Mutations in a minibinder against chemotaxis protein CheY from Bacteroidota

Target, CheY: MKSKHLLIVDDEPAILKLLQFILSKDYTVTLKNNGLEAVLWLEEGNKPDLIILDINMPYFNGQEFFKSLKVSGLFQEIPVIILTGHTDIDQLKADLQFPVAAIIPKPFNPSILQNAVKSFARSRSEIF

Starting binder: MSERTVEELEEALEELADEAMEVFEEAEEEGDFDFEDDEEEQSAFEQLTELQEEWFAARAREAQ

Computed backbone of the complex, before any changes:
Amino acid sequence: MKSKHLLIVDDEPAILKLLQFILSKDYTVTLKNNGLEAVLWLEEGNKPDLIILDINMPYFNGQEFFKSLKVSGLFQEIPVIILTGHTDIDQLKADLQFPVAAIIPKPFNPSILQNAVKSFARSRSEIF
Amino acid sequence: MSERTVEELEEALEELADEAMEVFEEAEEEGDFDFEDDEEEQSAFEQLTELQEEWFAARAREAQ
């Protein structure tokens, strides 16, 4: 049984399948194809070790979702990797106003994504 | 030689990812993992990267 659980939120089926292939060998992966279903999954009491979030989903403000995680006492410590087709990464960082684990542009290199997840999905208690 | 559409590339990416996932799930269930499986994974990563790049290029063309 894989020891770490990832929540992946992206409205594009091709991206979800690609991420599932890249990550499911090493991690338990929950895929959500819209932000509302991701919110509901978290509200059910699920707590992932890392979130991969597409900031640009239809009918859902990904930046506000990210900020809500970071002000929440329950979820603020969960690292978030943002996966985005956004062309102005510096502006995105400024708009988010909270630390993000990584921002990875689409299209992305699978090995770079794997390494980012490995770096940030480590339990903080394991470091100590 | 015509370039593939956004939809065709999206479907190709989904199919390749699905096929690659099935191969690794079958190998994991059998417990057969060796050096050749790692090389197949890297080959799949390269193909998926190339398909992603084509897919995003097609999206850019159609947005113009």

All structures and binding changes described here were predicted by computation, and none was measured experimentally.

Trial 1. Combining A17G, T49M and Q52W in the starting binder, the first template, gave a large predicted loss. The variant could not be placed reliably on CheY. In the template, A17 of binder helix 1 lay against CheY K17, while in helix 2, T49 grazed CheY F108 and P110, and Q52 met CheY L18, P107 and F108, hydrogen-bonding to the F108 backbone. Tryptophan may have been too bulky to preserve that bond, and glycine tends to weaken helices, but the effects were not separated.

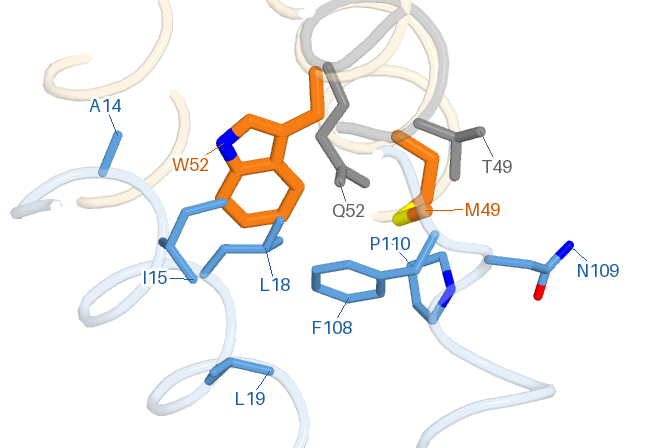
Q52W and T49M overlaid on the earlier pose near CheY L18, F108 and P110, with old side chains gray, new ones orange and target residues blue. Each close-up shows one of several predicted models, with close polar atoms joined by dashes; the text follows the consensus of the predictions, so the two can differ.

Trial 2. A44S left computed binding essentially unchanged. Serine touched CheY F21 from helix 2 as alanine had, although the neighbouring binder residue F45 lost contact with CheY I22. The site apparently tolerated a small hydroxyl without benefiting from it, and the template was retained.

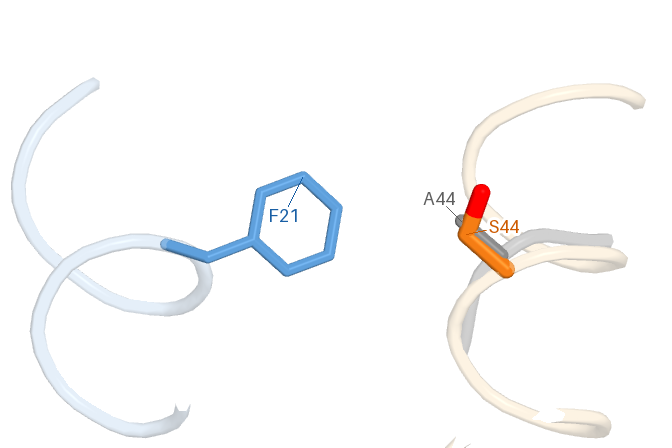
A44S beside CheY F21.

Trial 3. E36N raised predicted affinity and became part of the template. Neither glutamate nor asparagine at this binder loop position made a lasting contact with CheY. Elsewhere, binder E41 gained a hydrogen bond to CheY Q114, and binder E14 lost its salt bridge to CheY K17. Removing a charge from a very acidic loop may have helped the adjoining helix settle, but the contacts offered no direct explanation.

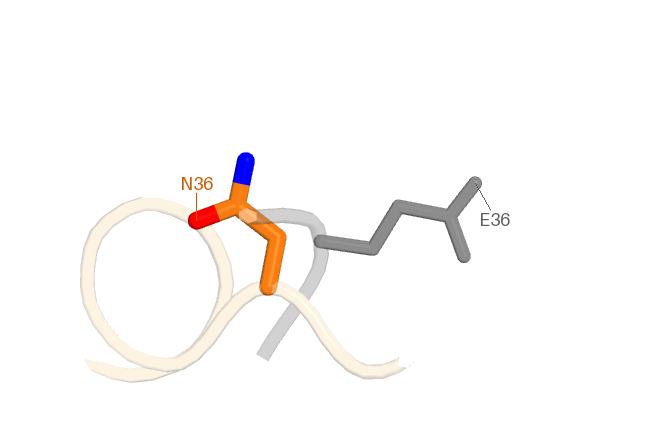
E36N, with no CheY residue near enough to be drawn.

Trial 4. With M21Q, computed binding fell sharply, and no dependable binding mode emerged. Binder M21 had extended from helix 1 across CheY Q20, F21 and S24. Glutamine is similar in length but ends in a polar amide, so the result suggested that covering the CheY F21 ring called for a nonpolar side chain. The mutation was discarded.

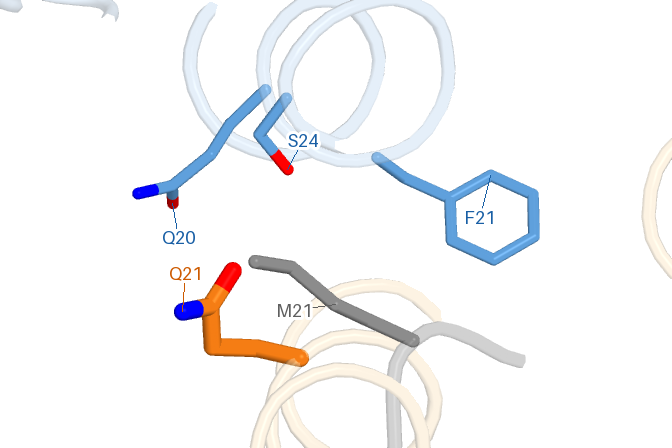
M21Q near CheY Q20, F21 and S24.

Trial 5. F24H, F45L and L48Y together produced a large predicted loss and were dropped. The model left the binder's position uncertain. All the original residues had touched CheY F21, with binder F45 also reaching CheY I22, P110 and Q114, and binder L48 reaching CheY L18. The mutations made this hydrophobic cluster more polar at 24, smaller at 45 and bulkier at 48, and any of these changes could have disturbed it.

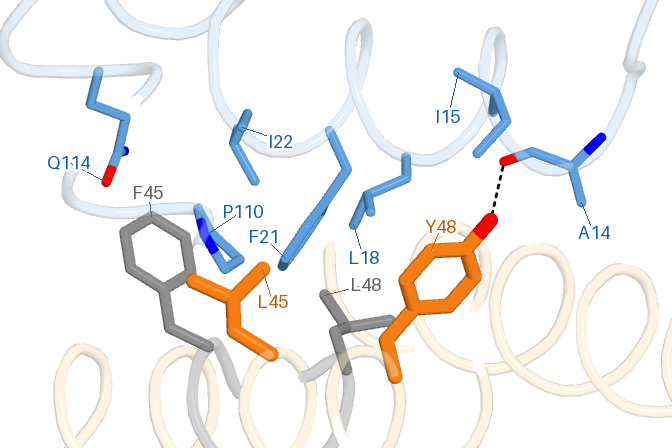
F45L and L48Y among CheY L18, F21, I22, P110 and Q114.

Trial 6. Predicted affinity was far lower with D18Q, M21V and F24Y, so the template stood. The complex had no well-defined arrangement. Along helix 1, D18 had formed a salt bridge with CheY K17, while M21 and F24 had rested against CheY F21. Glutamine removed the charge needed for that bridge, valine shortened the nonpolar reach and tyrosine added a hydroxyl. Their individual costs could not be read from this variant.

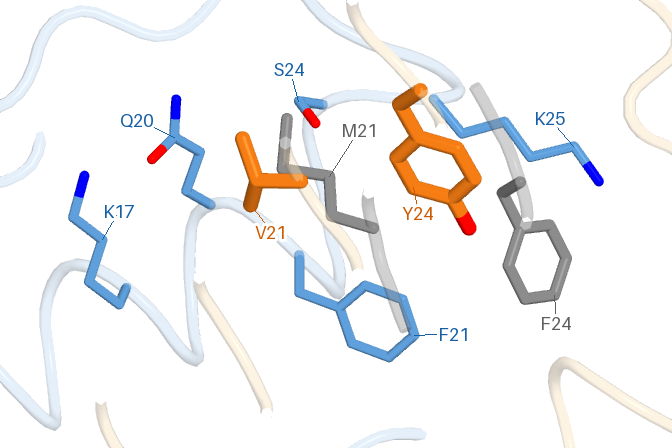
M21V and F24Y near CheY K17, Q20, F21, S24 and K25.

Trial 7. A20K, Q52R and E53F sent computed binding steeply down, and none was kept. No trustworthy complex was obtained. Binder A20 had sat against CheY F21, Q52 had bonded to the CheY F108 backbone, and E53 had only skimmed CheY P107. Long, positively charged side chains at 20 and 52 plausibly fitted poorly against these largely nonpolar surfaces. As in trial 1, however, Q52 was not replaced on its own.

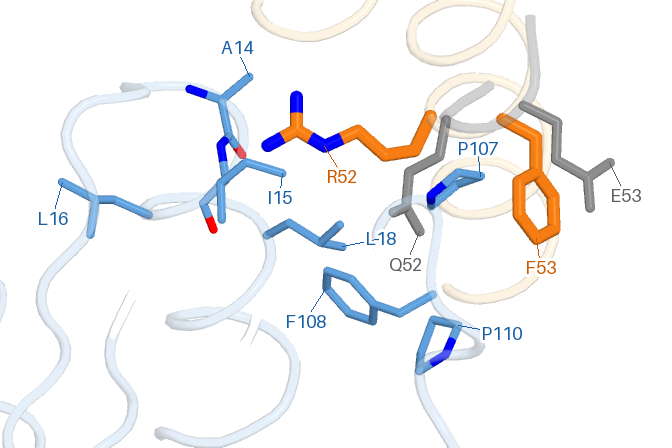
Q52R and E53F overlaid on the earlier pose near CheY L18, P107, F108 and P110.

Trial 8. F24A gave a predicted loss and was not adopted. The binder's phenylalanine had touched CheY F21, whereas alanine made no persistent target contact, presumably because it was too short. Binder E41 also lost its hydrogen bond to CheY Q114. The salt bridge from binder E14 to CheY K17 returned but did not make up the difference.

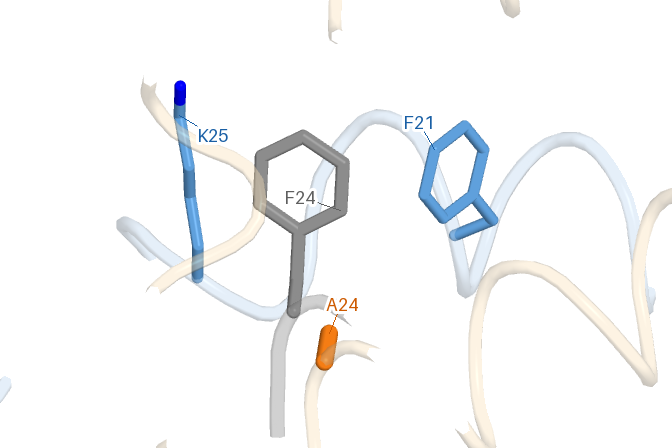
F24A near CheY F21 and K25.

Trial 9. E14F brought a predicted gain and was carried forward. From helix 1, phenylalanine met CheY P13, A14 and K17, just as glutamate had. Binder A17 additionally reached CheY L18, while the hydrogen bond between binder E41 and CheY Q114 disappeared. Proline, alanine and the hydrocarbon stem of lysine form a mostly nonpolar surface, which probably suited a ring better than a carboxylate that had no salt bridge in the template.

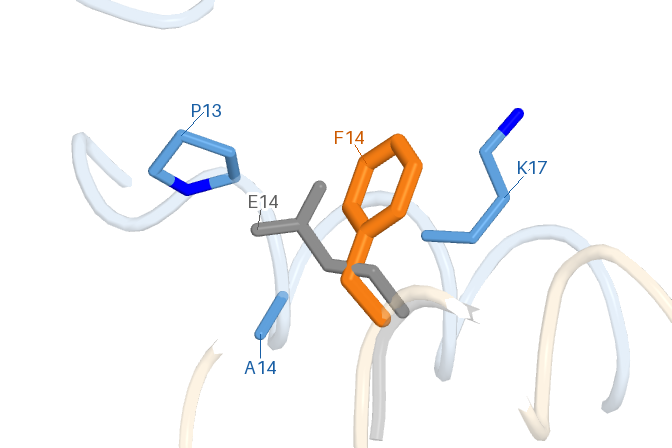
E14F against CheY P13, A14 and K17.

Trial 10. Computed binding went down with F24Y, leaving the template as it was. Tyrosine did not maintain the contact that phenylalanine had made with CheY F21, and binder F45 lost touch with CheY I22. The added hydroxyl may have favored a different ring orientation. Together with F24A, this suggested that position 24 needed both reach and a nonpolar tip.

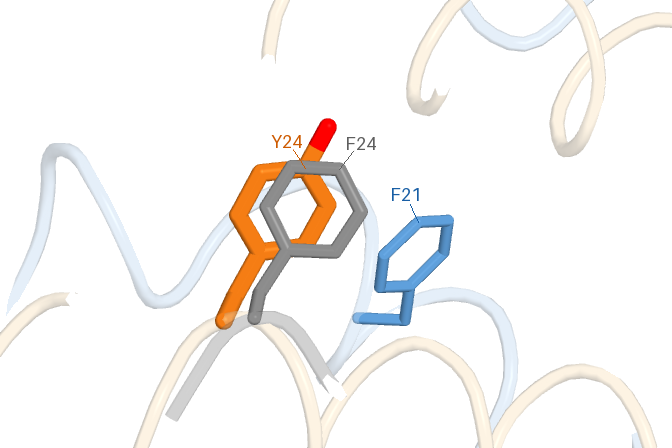
F24Y beside CheY F21.

Trial 11. A17I lowered predicted affinity and was set aside. Isoleucine kept alanine's contacts with CheY K17 and L18 and extended to CheY F21. However, binder D18 no longer nestled against CheY K17, binder M21 lost CheY Q20, and binder A44 lost CheY F21. The branched side chain seemed to act as a wedge, making a new contact at the expense of its neighbours' fit.

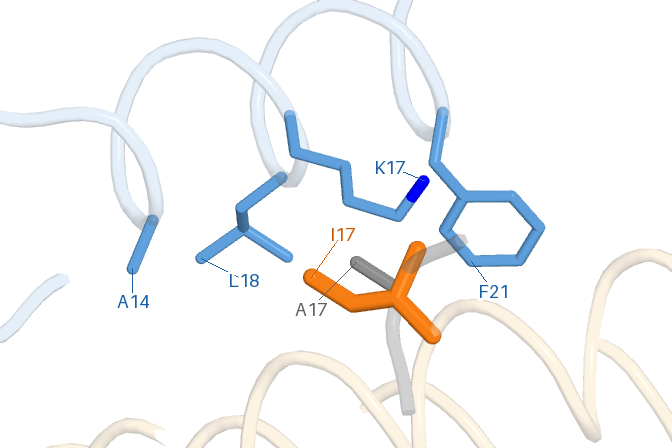
A17I among CheY A14, K17, L18 and F21.

Trial 12. F56Q caused a large predicted loss and was rejected. The binder could no longer be docked with any certainty. In helix 2, F56 had lain against K106 and P107 of a CheY loop. An aromatic ring pairs well with proline and a lysine stem, and the smaller, polar glutamine probably could not cover that surface.

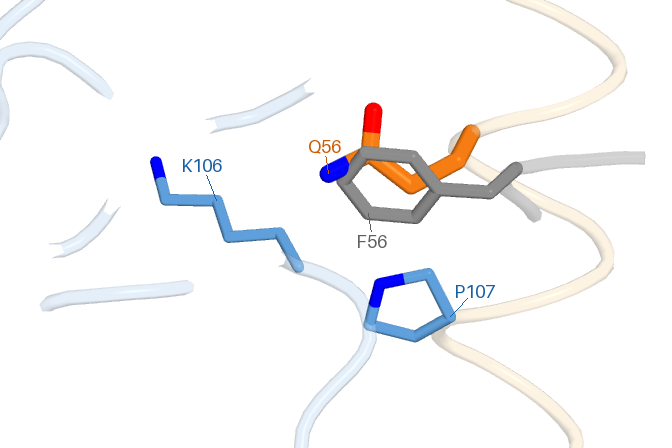
F56Q near CheY K106 and P107.

Trial 13. Predicted affinity was lower with F45L, and phenylalanine was retained. Leucine still touched CheY F21 and P110 but fell short of I22 and Q114, and binder A17 lost contact with CheY L18. Hydrophobicity alone thus appeared insufficient at 45, where the larger ring spanned the space between two CheY helices.

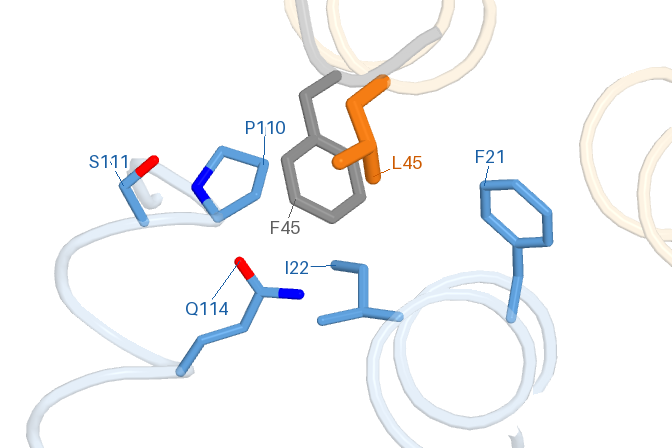
F45L among CheY F21, I22, P110, S111 and Q114.

Trial 14. The combination of A17I, F35M and F45Y resulted in a predicted loss and was not kept. Y45 preserved the phenylalanine's contacts and added a hydrogen bond to CheY Q114, while binder loop position 35 stayed clear of the target before and after. I17 again reached CheY F21, and binder D18, M21 and A44 lost the same contacts as in trial 11. A17I could therefore have accounted for the outcome, and the new hydrogen bond did not rescue the variant.

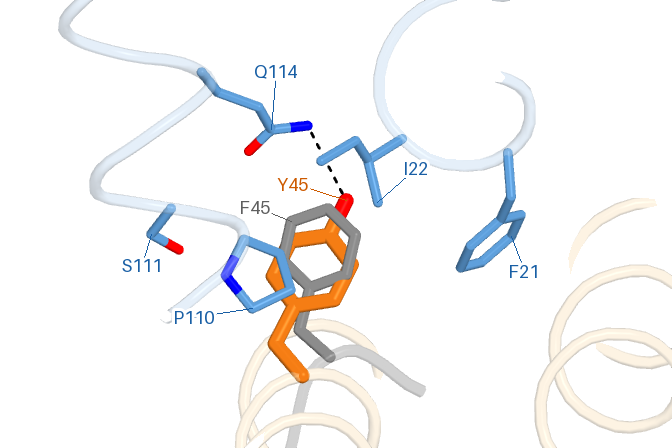
F45Y among CheY F21, I22, P110, S111 and Q114.

Trial 15. Computed binding dropped greatly with L13A, A20S and F56P, and the template was unchanged. The variant had no reliable placement on the target. Binder L13 had touched CheY A14, and binder A20 had touched CheY F21. Proline at 56 removed the ring that covered CheY K106 and P107 and probably distorted helix 2. Trial 12 made this a likely cause, although the shorter residue at 13 and the hydroxyl at 20 may have contributed.

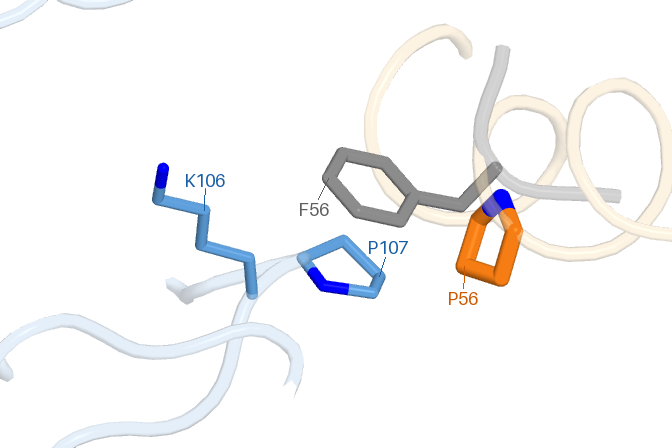
F56P overlaid on the earlier pose near CheY K106 and P107.

Trial 16. M21I, T49F and E53A together yielded a predicted gain, and all three entered the template. I21 kept methionine's contacts with CheY Q20 and F21 and added K17. F49 lay firmly against CheY F108, N109 and P110, which threonine had only brushed, whereas A53 largely gave up glutamate's contact with CheY P107. Binder F45 gained CheY S111, while binder A17 and Q52 lost CheY L18. Fuller nonpolar coverage was a plausible explanation, but no single mutation could be credited.

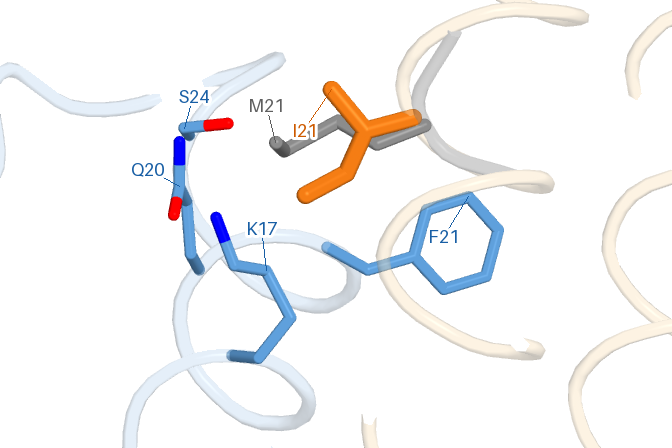
M21I near CheY K17, Q20, F21 and S24.

Trial 17. L13M made predicted affinity much lower and was discarded. Methionine touched CheY A14 from helix 1 as leucine had. Elsewhere, binder E10 came close to the likewise negative CheY E12, binder I21 lost CheY K17, and binder F56 gained CheY I15. A slight shift of the helices that introduced charge repulsion was possible, but these changes did not clearly explain so large an effect.

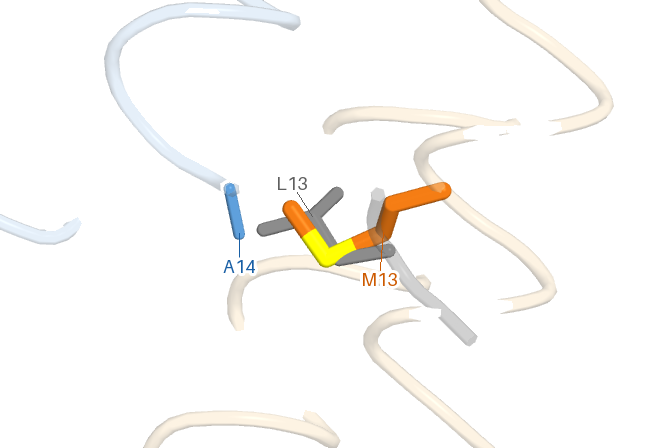
L13M beside CheY A14.

Trial 18. A predicted loss followed I21V, so isoleucine stayed. Valine, one carbon smaller, kept CheY Q20 and F21 but no longer reached K17, and binder F24 moved from CheY F21 to K25. Position 21 appeared to need a nonpolar side chain longer than valine, consistent with the results for glutamine and for the combination in trial 6.

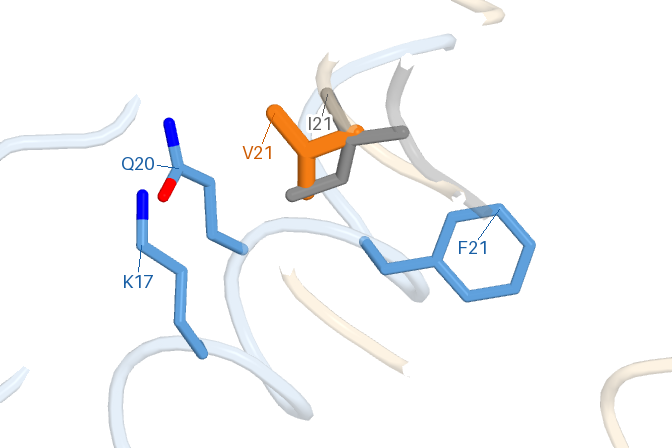
I21V near CheY K17, Q20 and F21.

Trial 19. With L13M, F45Y and W55L, computed binding went far down, and the template was retained. Binder W55 had covered CheY E12, A14 and I15, whereas leucine scarcely reached E12. Y45 lost CheY S111 and Q114 and did not form the hydrogen bond seen in trial 14. M13 still touched CheY A14, and binder E10 again approached CheY E12. Binder F24 gained contact with CheY K25, while binder D37 lost its salt bridge to that lysine. Because L13M alone had given a large predicted loss, the cost of the other mutations remained uncertain.

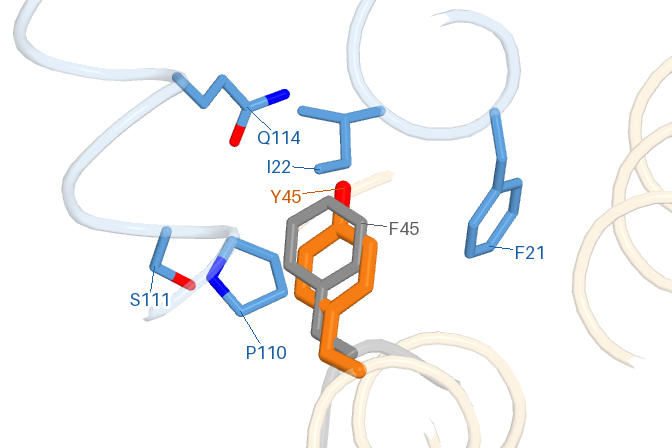
F45Y near CheY F21, I22, P110, S111 and Q114.

The best design was the template from trial 16, carrying E14F, M21I, E36N, T49F and E53A. Its interface was modelled with confidence, and its predicted affinity was far higher than that of the starting binder.

Final binder: MSERTVEELEEALFELADEAIEVFEEAEEEGDFDFNDDEEEQSAFEQLFELQAEWFAARAREAQ

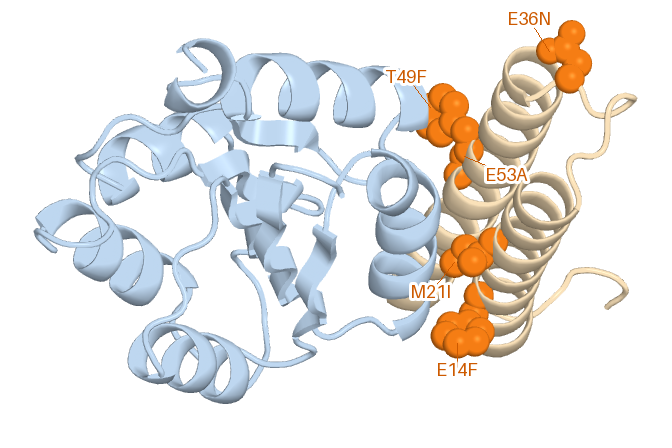
The final complex, with CheY pale blue, the binder pale orange and side chains that differ from the start shown as orange spheres.

Overall, the predictions favored two binder helices presenting a closely fitted, mostly nonpolar face to CheY. Around CheY F21, they favored isoleucine over valine at binder position 21, phenylalanine at 24 and 45, and small residues nearby, with alanine at 17 and either alanine or serine at 44. Binder A20 and L48 completed this cluster but were changed only in combinations. Near CheY P13, A14 and K17, phenylalanine was preferred to glutamate at binder position 14, and leucine to methionine at 13.

Along the CheY segment from K106 to P110, the predictions favored the ring of binder F56 and the addition of F49, the latter tested only alongside M21I and E53A. Binder Q52 supplied a hydrogen bond to the CheY F108 backbone, and binder W55 covered CheY E12, A14 and I15, although neither was tested alone. Salt bridges from binder D18, D37 and R59 to CheY K17, K25 and E12, respectively, bordered the interface, and asparagine was preferred to glutamate at binder loop position 36.

The predictions disfavored polar replacements at binder positions 21, 24 and 56, smaller side chains at 21, 24 and 45, and added bulk at 17. They also cautioned against bringing binder acids close to CheY E12, and against pursuing a new contact at the expense of the surrounding fit.